# Substitutions in a nanobody against an Atopobiaceae PRD domain-containing protein

The target was a PRD domain-containing protein from Atopobiaceae.

Target sequence: MERDELDERIEVLRSCGFVDDAQARELEGMAEALVRECGVSRESEVLATLVTHVAAALRRVREGEPITPLAPETLQDVRESPVYEEALRIQRELLDIISTELPDAEKDFVLVHVGGLLLSQANE

Starting nanobody, numbered sequentially: QVQLQESGGGLVQAGGSLRLSCAASGSISPSYAMTWYRQAPGKQREWVATMFTGEFIDYASSVEGRFTLSRDNAKNTVYLQMNSLKPEDTAVYYCNLSLAGAEYWGQGTQVTVSS

The two are predicted to dock like this:
């Protein structure tokens, strides 16, 4: 049992052309940081979803395809979350790992996913 | 190994709807991506939408809000519901299944949107 499910997800993201080899390694580093910072399990579907979303954002930037920004109501819900300040701190750490500069709309989606991951850990 | 069968293409007037199906037969690993691409005559193949394990879905900006992916796990089938169709959506639509280490393609289904 050597193949990690998260490693397989990242390999699928590479084989389907969402990320290249260097970006796949950045996603691995991002996942490791989340495990370390949040104590999330590598088997977490919320972690896998966050990794997948960042890969999709990287593809969109490469192809010049802007994402539709989050609705203002959704962003307000995030600001009111009990995990908001920690989610912001972690979001900045993750963005430093990714060499590609993401547009603000994509950064907001990363923030939402980090918030969701932190809330999933609140039930531990 | 895995075989993919697209269906649901056809001729439709602008503003109309179609639903494409991609049925997979064979054994699929737990981690996968199911993708729709399209290719119009004389153009490069264009990514349309991808569904990953765990139902993460992403759409090309040109179709977002008009197209919807869904999955029937009992039938190993992914559907692409296409609403508010435009002449620019005219293309052969291809289904692709990406696994770690393997890739499979369907034969394609023609979608024609008349103005």
């Amino acid at each position: 049992m050597e193949r990690d499910e998260l490693d397989e997800r990242i390999e699928v993201l590479r084989s389907c052309g969402f990320v290249d080899d260097a970006q796949a390694r950045e996603l691995e580093g991002m996942a490791e940081a989340l495990v370390r910072e949040c104590g999330v399990s590598r088997e977490s579907e919320v972690l896998a979803t966050l990794v997948t979303h960042v890969a999709a954002a990287l593809r969109r930037v490469r192809e010049g395809e802007p994402i539709t920004p989050l609705a203002p109501e959704t962003l307000q819900d995030v600001r009111e979350s009990p995990v908001y300040e920690e989610a912001l701190r972690i979001q900045r750490e993750l963005l430093d790992i990714i060499s590609t500069e993401l547009p603000d709309a994509e950064k907001d989606f990363v923030l939402v996913h980090v918030g969701g991951l932190l809330l999933s850990q609140a039930n531990e | 190994q895995v075989q993919l069968q697209e269906s649901g293409g056809g001729l439709v007037q602008a503003g109309g709807s179609l639903r494409l199906s991609c049925a997979a037969s064979g054994s699929i690993s737990p981690s996968y991506a199911m993708t729709w691409y399209r290719q119009a005559p004389g153009k490069q193949r264009e990514w349309v939408a991808t569904m990953f394990t765990g139902e993460f879905i992403d759409y090309a900006s040109s179709v977002e809000g008009r197209f919807t992916l869904s999955r029937d796990n009992a039938k190993n089938t992914v559907y692409l519901q296409m609403n508010s169709l435009k002449p620019e959506d005219t293309a052969v639509y291809y289904c692709n299944l990406s696994l770690a280490g393997a890739e499979y393609w369907g034969q394609g289904t023609q979608v024609t949107v008349s103005s």

All structures and effects on binding were computed rather than measured.

## T53E

T53E, in CDR2, was predicted to diminish binding relative to the starting nanobody, which remained the baseline. T53 had formed a backbone hydrogen bond to target R9. Although glutamate might have paired with that arginine, the design could not be placed reliably on the target, leaving the cause unclear.

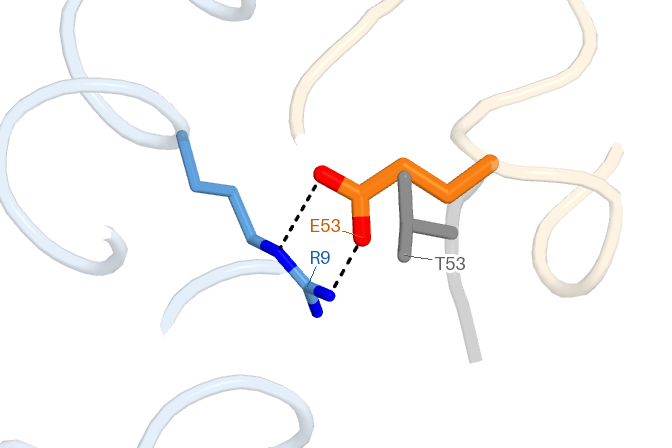
T53E beside target R9, with the old side chain in gray, the new one in orange and target residues in blue. In every panel, a dashed line is a polar contact in that particular model; some don't hold up in repeat predictions, and the text doesn't count them.

## T53S

T53S was predicted to boost binding and became the baseline. Serine kept the backbone hydrogen bond to target R9, and binder F52 gained packing against the same arginine. Removing the threonine methyl group may have let the loop settle closer.

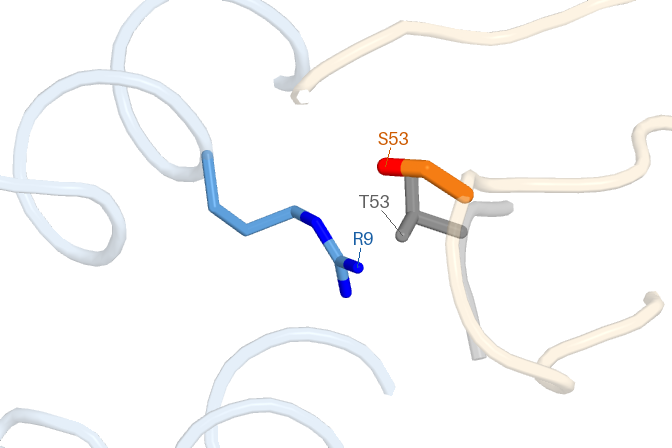
T53S beside target R9.

## S31Y and F52W

Together, S31Y and F52W sharply diminished predicted binding. In the baseline, CDR1 residue S31 lay against target E8, while CDR2 residue F52 contacted target R9, V12, L13, C16, F18 and T52. No dependable complex emerged. Either larger side chain could have crowded the interface.

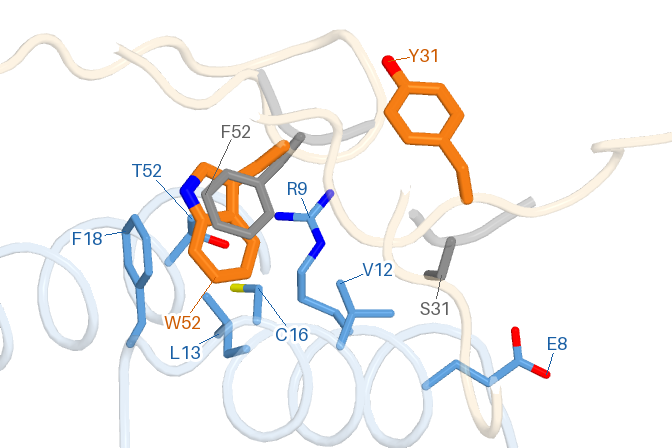
S31Y and F52W overlaid on the earlier pose, with target E8, R9, V12, L13, C16, F18 and T52.

## S31W and A102N

A large loss of binding was predicted for S31W with A102N. S31 had rested against target E8, and A102 in CDR3 had only grazed target S15. The new binding geometry was uncertain. Bulk at position 31 was again a plausible cause, but it was not tested alone.

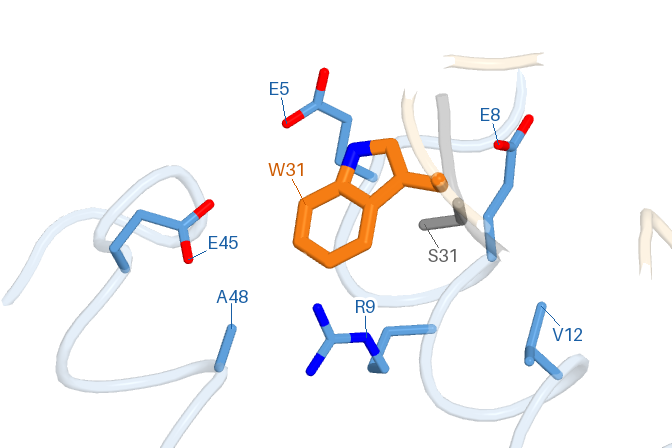
S31W overlaid on the earlier pose, with target E5, E8, R9, V12, E45 and A48.

## Y32S and A102T

Combining Y32S in CDR1 with A102T was predicted to diminish binding greatly. Y32 and A102 had made only marginal contact with target V12 and S15, respectively, yet the design could not be positioned with confidence. Such light contacts did not explain the loss.

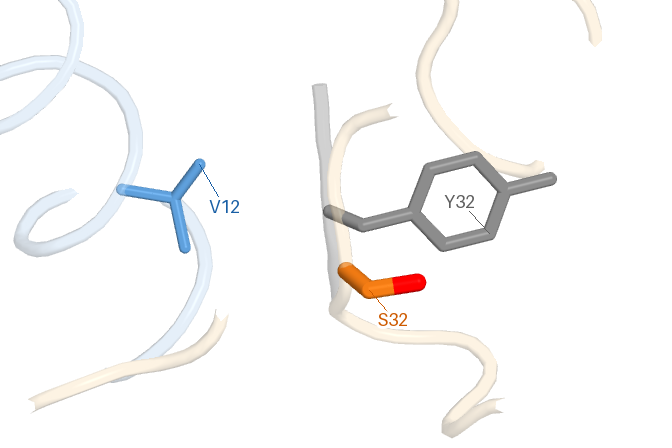
Y32S beside target V12.

## G54T

G54T, in CDR2, left predicted binding about the same and was not kept. Glycine had lightly brushed target R9 and E45, whereas threonine packed against R9. Binder F52 and S53 lost their contacts with that arginine, suggesting a roughly even trade.

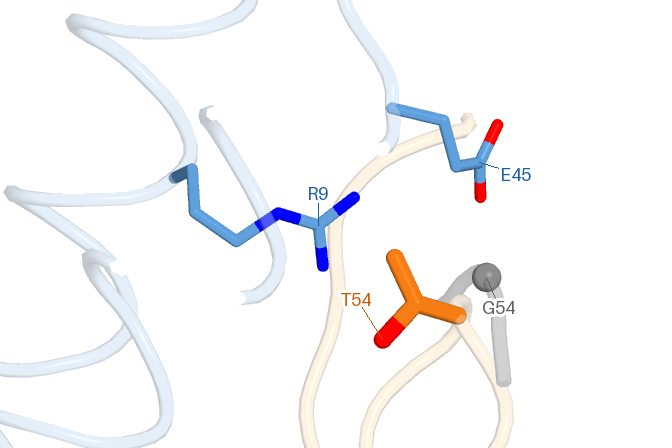
G54T with target R9 and E45.

## S98R

Predicted binding was essentially unchanged by S98R in CDR3, so serine stayed. Arginine retained packing against target C16 and added packing against S15 and a hydrogen bond to its backbone. Binder P30 and S31 gained contacts with target E5, and binder S53 gained a hydrogen bond to R9. Losses apparently offset these gains: binder A33 left target C16, F52 left R9, and L99 lost its backbone hydrogen bond to S15.

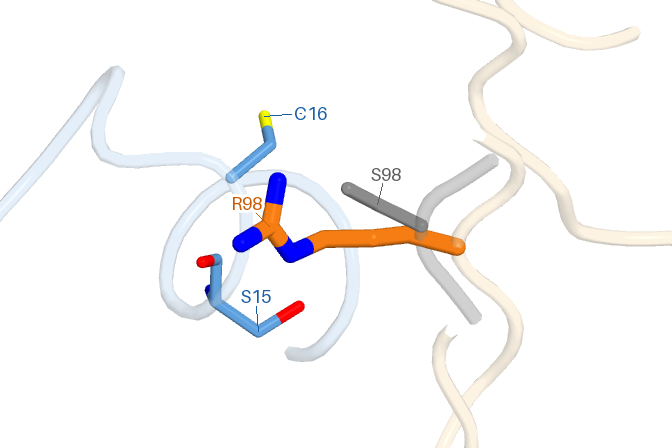
S98R with target S15 and C16.

## S53D

S53D was predicted to diminish binding severely. The baseline had a backbone hydrogen bond from S53 to target R9, but the aspartate design yielded no reliable complex. Both acidic residues had now fared poorly here, possibly through repulsion from nearby target E45 or the cost of burying a charge.

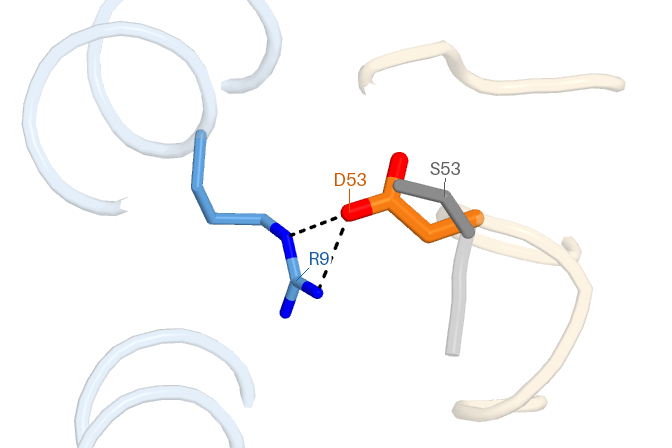
S53D beside target R9.

## F52I and E103Q

F52I with E103Q boosted predicted binding, and both joined T53S in the baseline. Isoleucine kept only target R9 and T52 from the broad patch that phenylalanine had covered, and binder S53 lost its backbone hydrogen bond to R9. In CDR3, where E103 had lacked a stable contact, Q103 hydrogen-bonded to the backbone of target S15. This design alone could not apportion the gain.

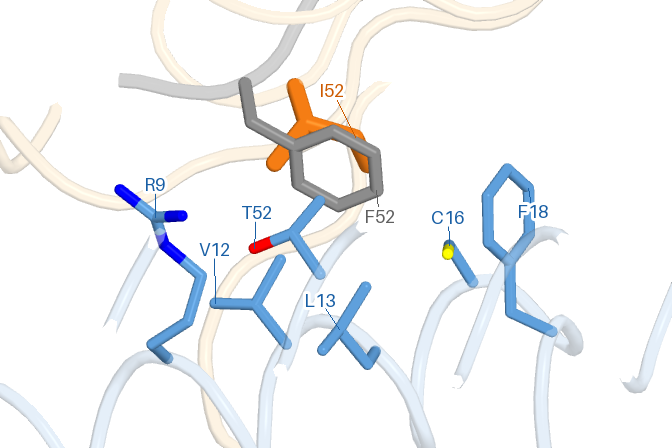
F52I with target R9, V12, L13, C16, F18 and T52.

## I52F

The reversion I52F, with Q103 retained, was predicted to diminish binding. Phenylalanine regained target V12, L13, C16 and F18 but gave up R9. In the binder framework, W47 gained packing against target F18, while S61 lost its backbone hydrogen bond to target E65. Isoleucine was thus favored in its own right, perhaps because its smaller size allowed better seating of the whole nanobody.

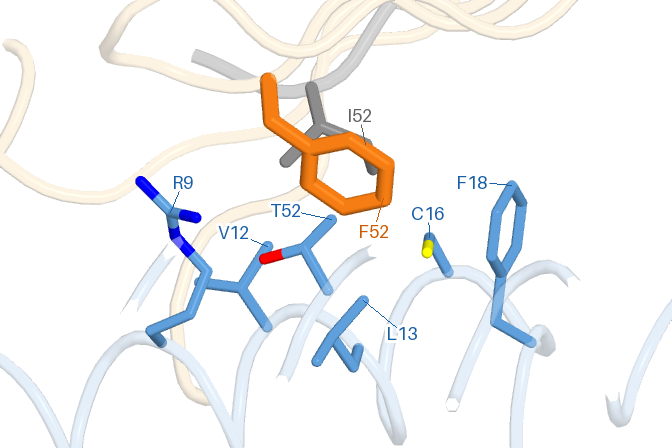
I52F with target R9, V12, L13, C16, F18 and T52.

## S98N and G101V

Predicted binding fell steeply with S98N and G101V, both in CDR3. N98 preserved packing against target S15 and C16 and added hydrogen bonds to S15, but binder L99 and Q103 lost theirs to that residue. V101 lacked even the faint contact that glycine had made with target E11.

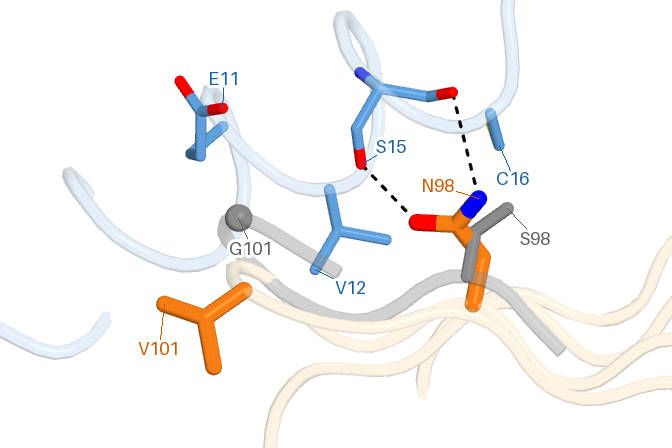
S98N and G101V with target E11, V12, S15 and C16.

## S53A and S98R

Pairing S53A with S98R strongly diminished predicted binding. Alanine, like serine, only skimmed target R9. R98 added hydrogen bonds to target S15, and binder P30 and S31 gained contacts with target E5 and R9, respectively. However, binder I52 lost its packing against R9, D58 its salt bridge to target R60, and S61 its backbone hydrogen bond to target E65. The nanobody may have tilted toward CDR1, though neither substitution was tested alone on this baseline.

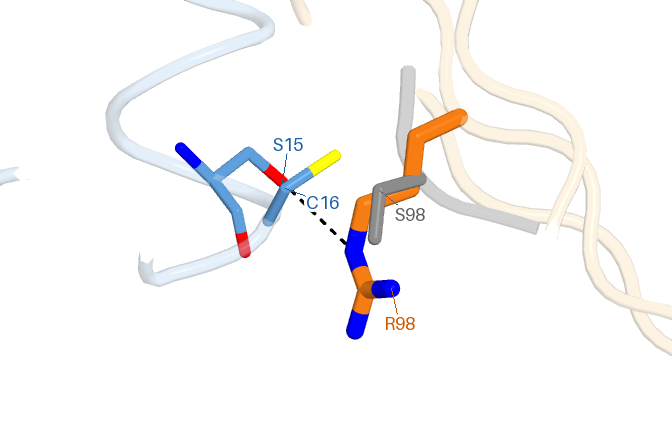
S98R with target S15 and C16.

## S98N

On its own, S98N was predicted to diminish binding. Asparagine kept the packing against target S15 and C16 and hydrogen-bonded to S15. Binder L99 lost its backbone bond to S15, and A100 lost contact with target E11, so the new bond probably came at the expense of the surrounding loop's fit.

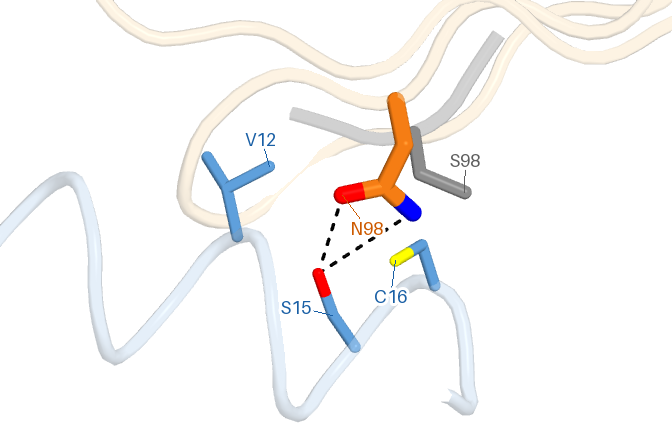
S98N with target V12, S15 and C16.

## L99Q

L99Q, in CDR3, also diminished predicted binding. The backbone hydrogen bond to target S15 disappeared, glutamine found no lasting contact, and binder A100 separated from target E11. The leucine side chain may have helped hold the backbone in position.

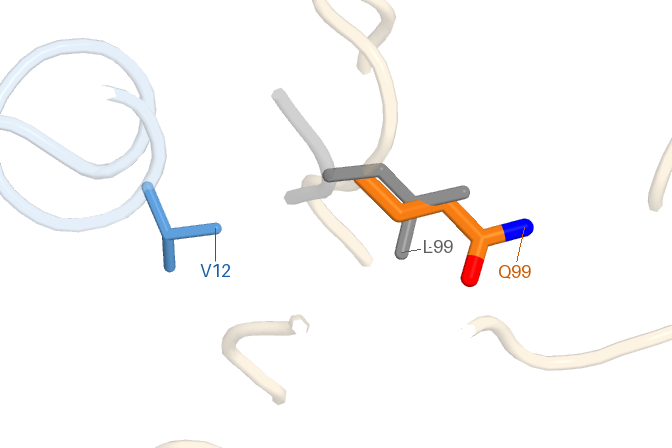
L99Q beside target V12.

## G101R

A boost in binding was predicted for G101R, which was added to the baseline. Glycine had scarcely reached target E11, whereas arginine formed a salt bridge with target E8. That attraction appeared to outweigh its proximity to the positively charged target R3.

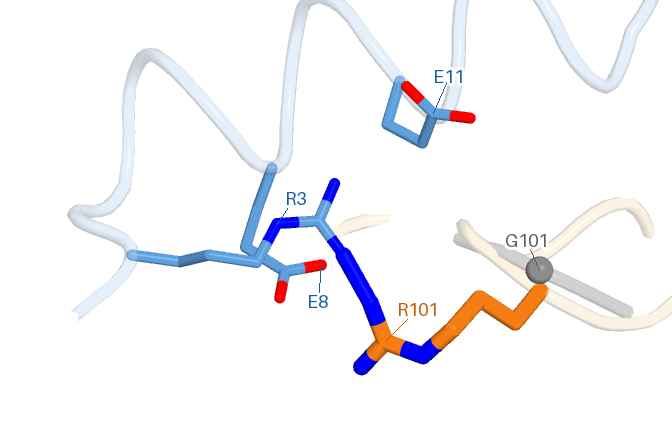
G101R with target R3, E8 and E11.

## S31D

S31D made little difference to predicted binding and was not retained. Serine's contact with target E8 gave way to packing against target R9 and V12 and a salt bridge with R9. The cost of stripping water from aspartate may have cancelled the benefit.

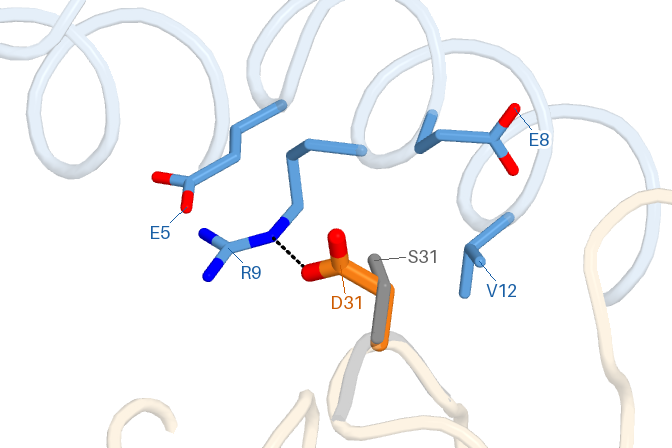
S31D with target E5, E8, R9 and V12.

## T50N and L99I

T50N with L99I was predicted to diminish binding drastically. T50 in CDR2 had sat against target F18, and L99 had made its backbone hydrogen bond to target S15. No trustworthy arrangement was obtained. Either a polar amide beside the aromatic ring or a β-branched residue in CDR3 could have been responsible.

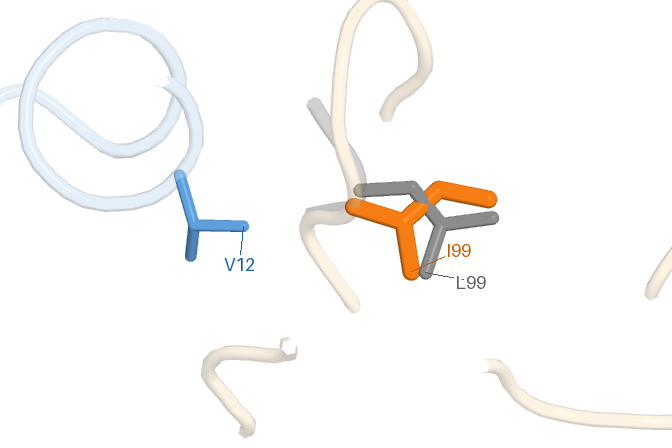
L99I beside target V12.

## P30S

P30S, in CDR1, had no appreciable effect on predicted binding, and the baseline was kept. Consistent with this, neither proline nor serine made a persistent contact with the target.

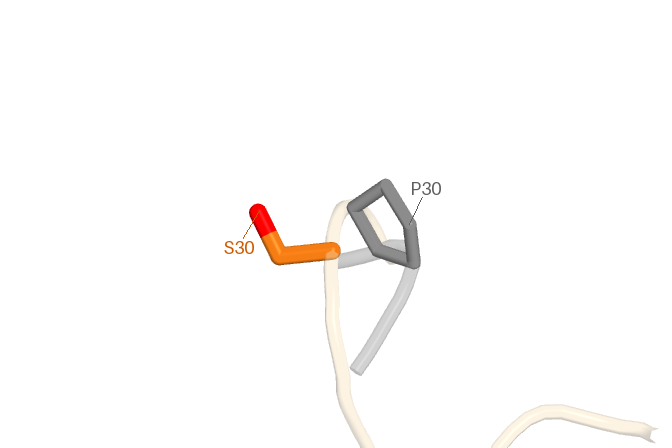
P30S, with no target residue close enough to be drawn.

## Final design: F52I, T53S, G101R and E103Q

The best design carried F52I, T53S, G101R and E103Q. It was predicted to bind far better than the starting nanobody, and its interface was modelled with confidence.

Final sequence: QVQLQESGGGLVQAGGSLRLSCAASGSISPSYAMTWYRQAPGKQREWVATMISGEFIDYASSVEGRFTLSRDNAKNTVYLQMNSLKPEDTAVYYCNLSLARAQYWGQGTQVTVSS

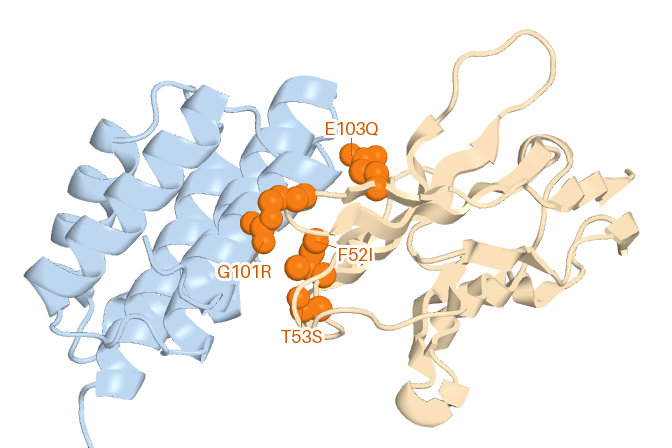
The final complex, with the target in pale blue, the binder in pale orange and side chains that differ from the start as orange spheres.

## What the predictions favored

In and around CDR2, the favored interface combined nonpolar packing with complementary charge. Binder T50 and F56 met target F18, with F56 also covering target T52, H53 and A56. Binder I52 lay against target R9, L13 and T52, and was preferred to phenylalanine despite the ring's wider reach. Position 53 favored a small, neutral serine. Acidic binder E55 paired with target R9 despite nearby E45, and binder D58 paired with target R59 and R60. Framework W47 and S61 contacted target R59 and E65, respectively. The roles of W47, E55, F56, D58 and S61 were not tested by substitution.

CDR3 engaged the target helix spanning E8 to C16. The predictions favored serine at binder position 98 against target S15 and C16, leucine at 99 with its backbone bond to S15, and a long, positive side chain at 101 to reach target E8. Binder Q103 also bonded to the S15 backbone, although its separate benefit was not established. The small binder residues S31 and A100 sat against target E8, and A33 against target C16.

The predictions argued against acidic residues at binder position 53, asparagine at 98 and glutamine at 99. Large aromatics at 31 and tryptophan at 52 were also suspect, but only on evidence from paired substitutions. Added contacts often brought no predicted gain when they displaced existing ones elsewhere in the interface.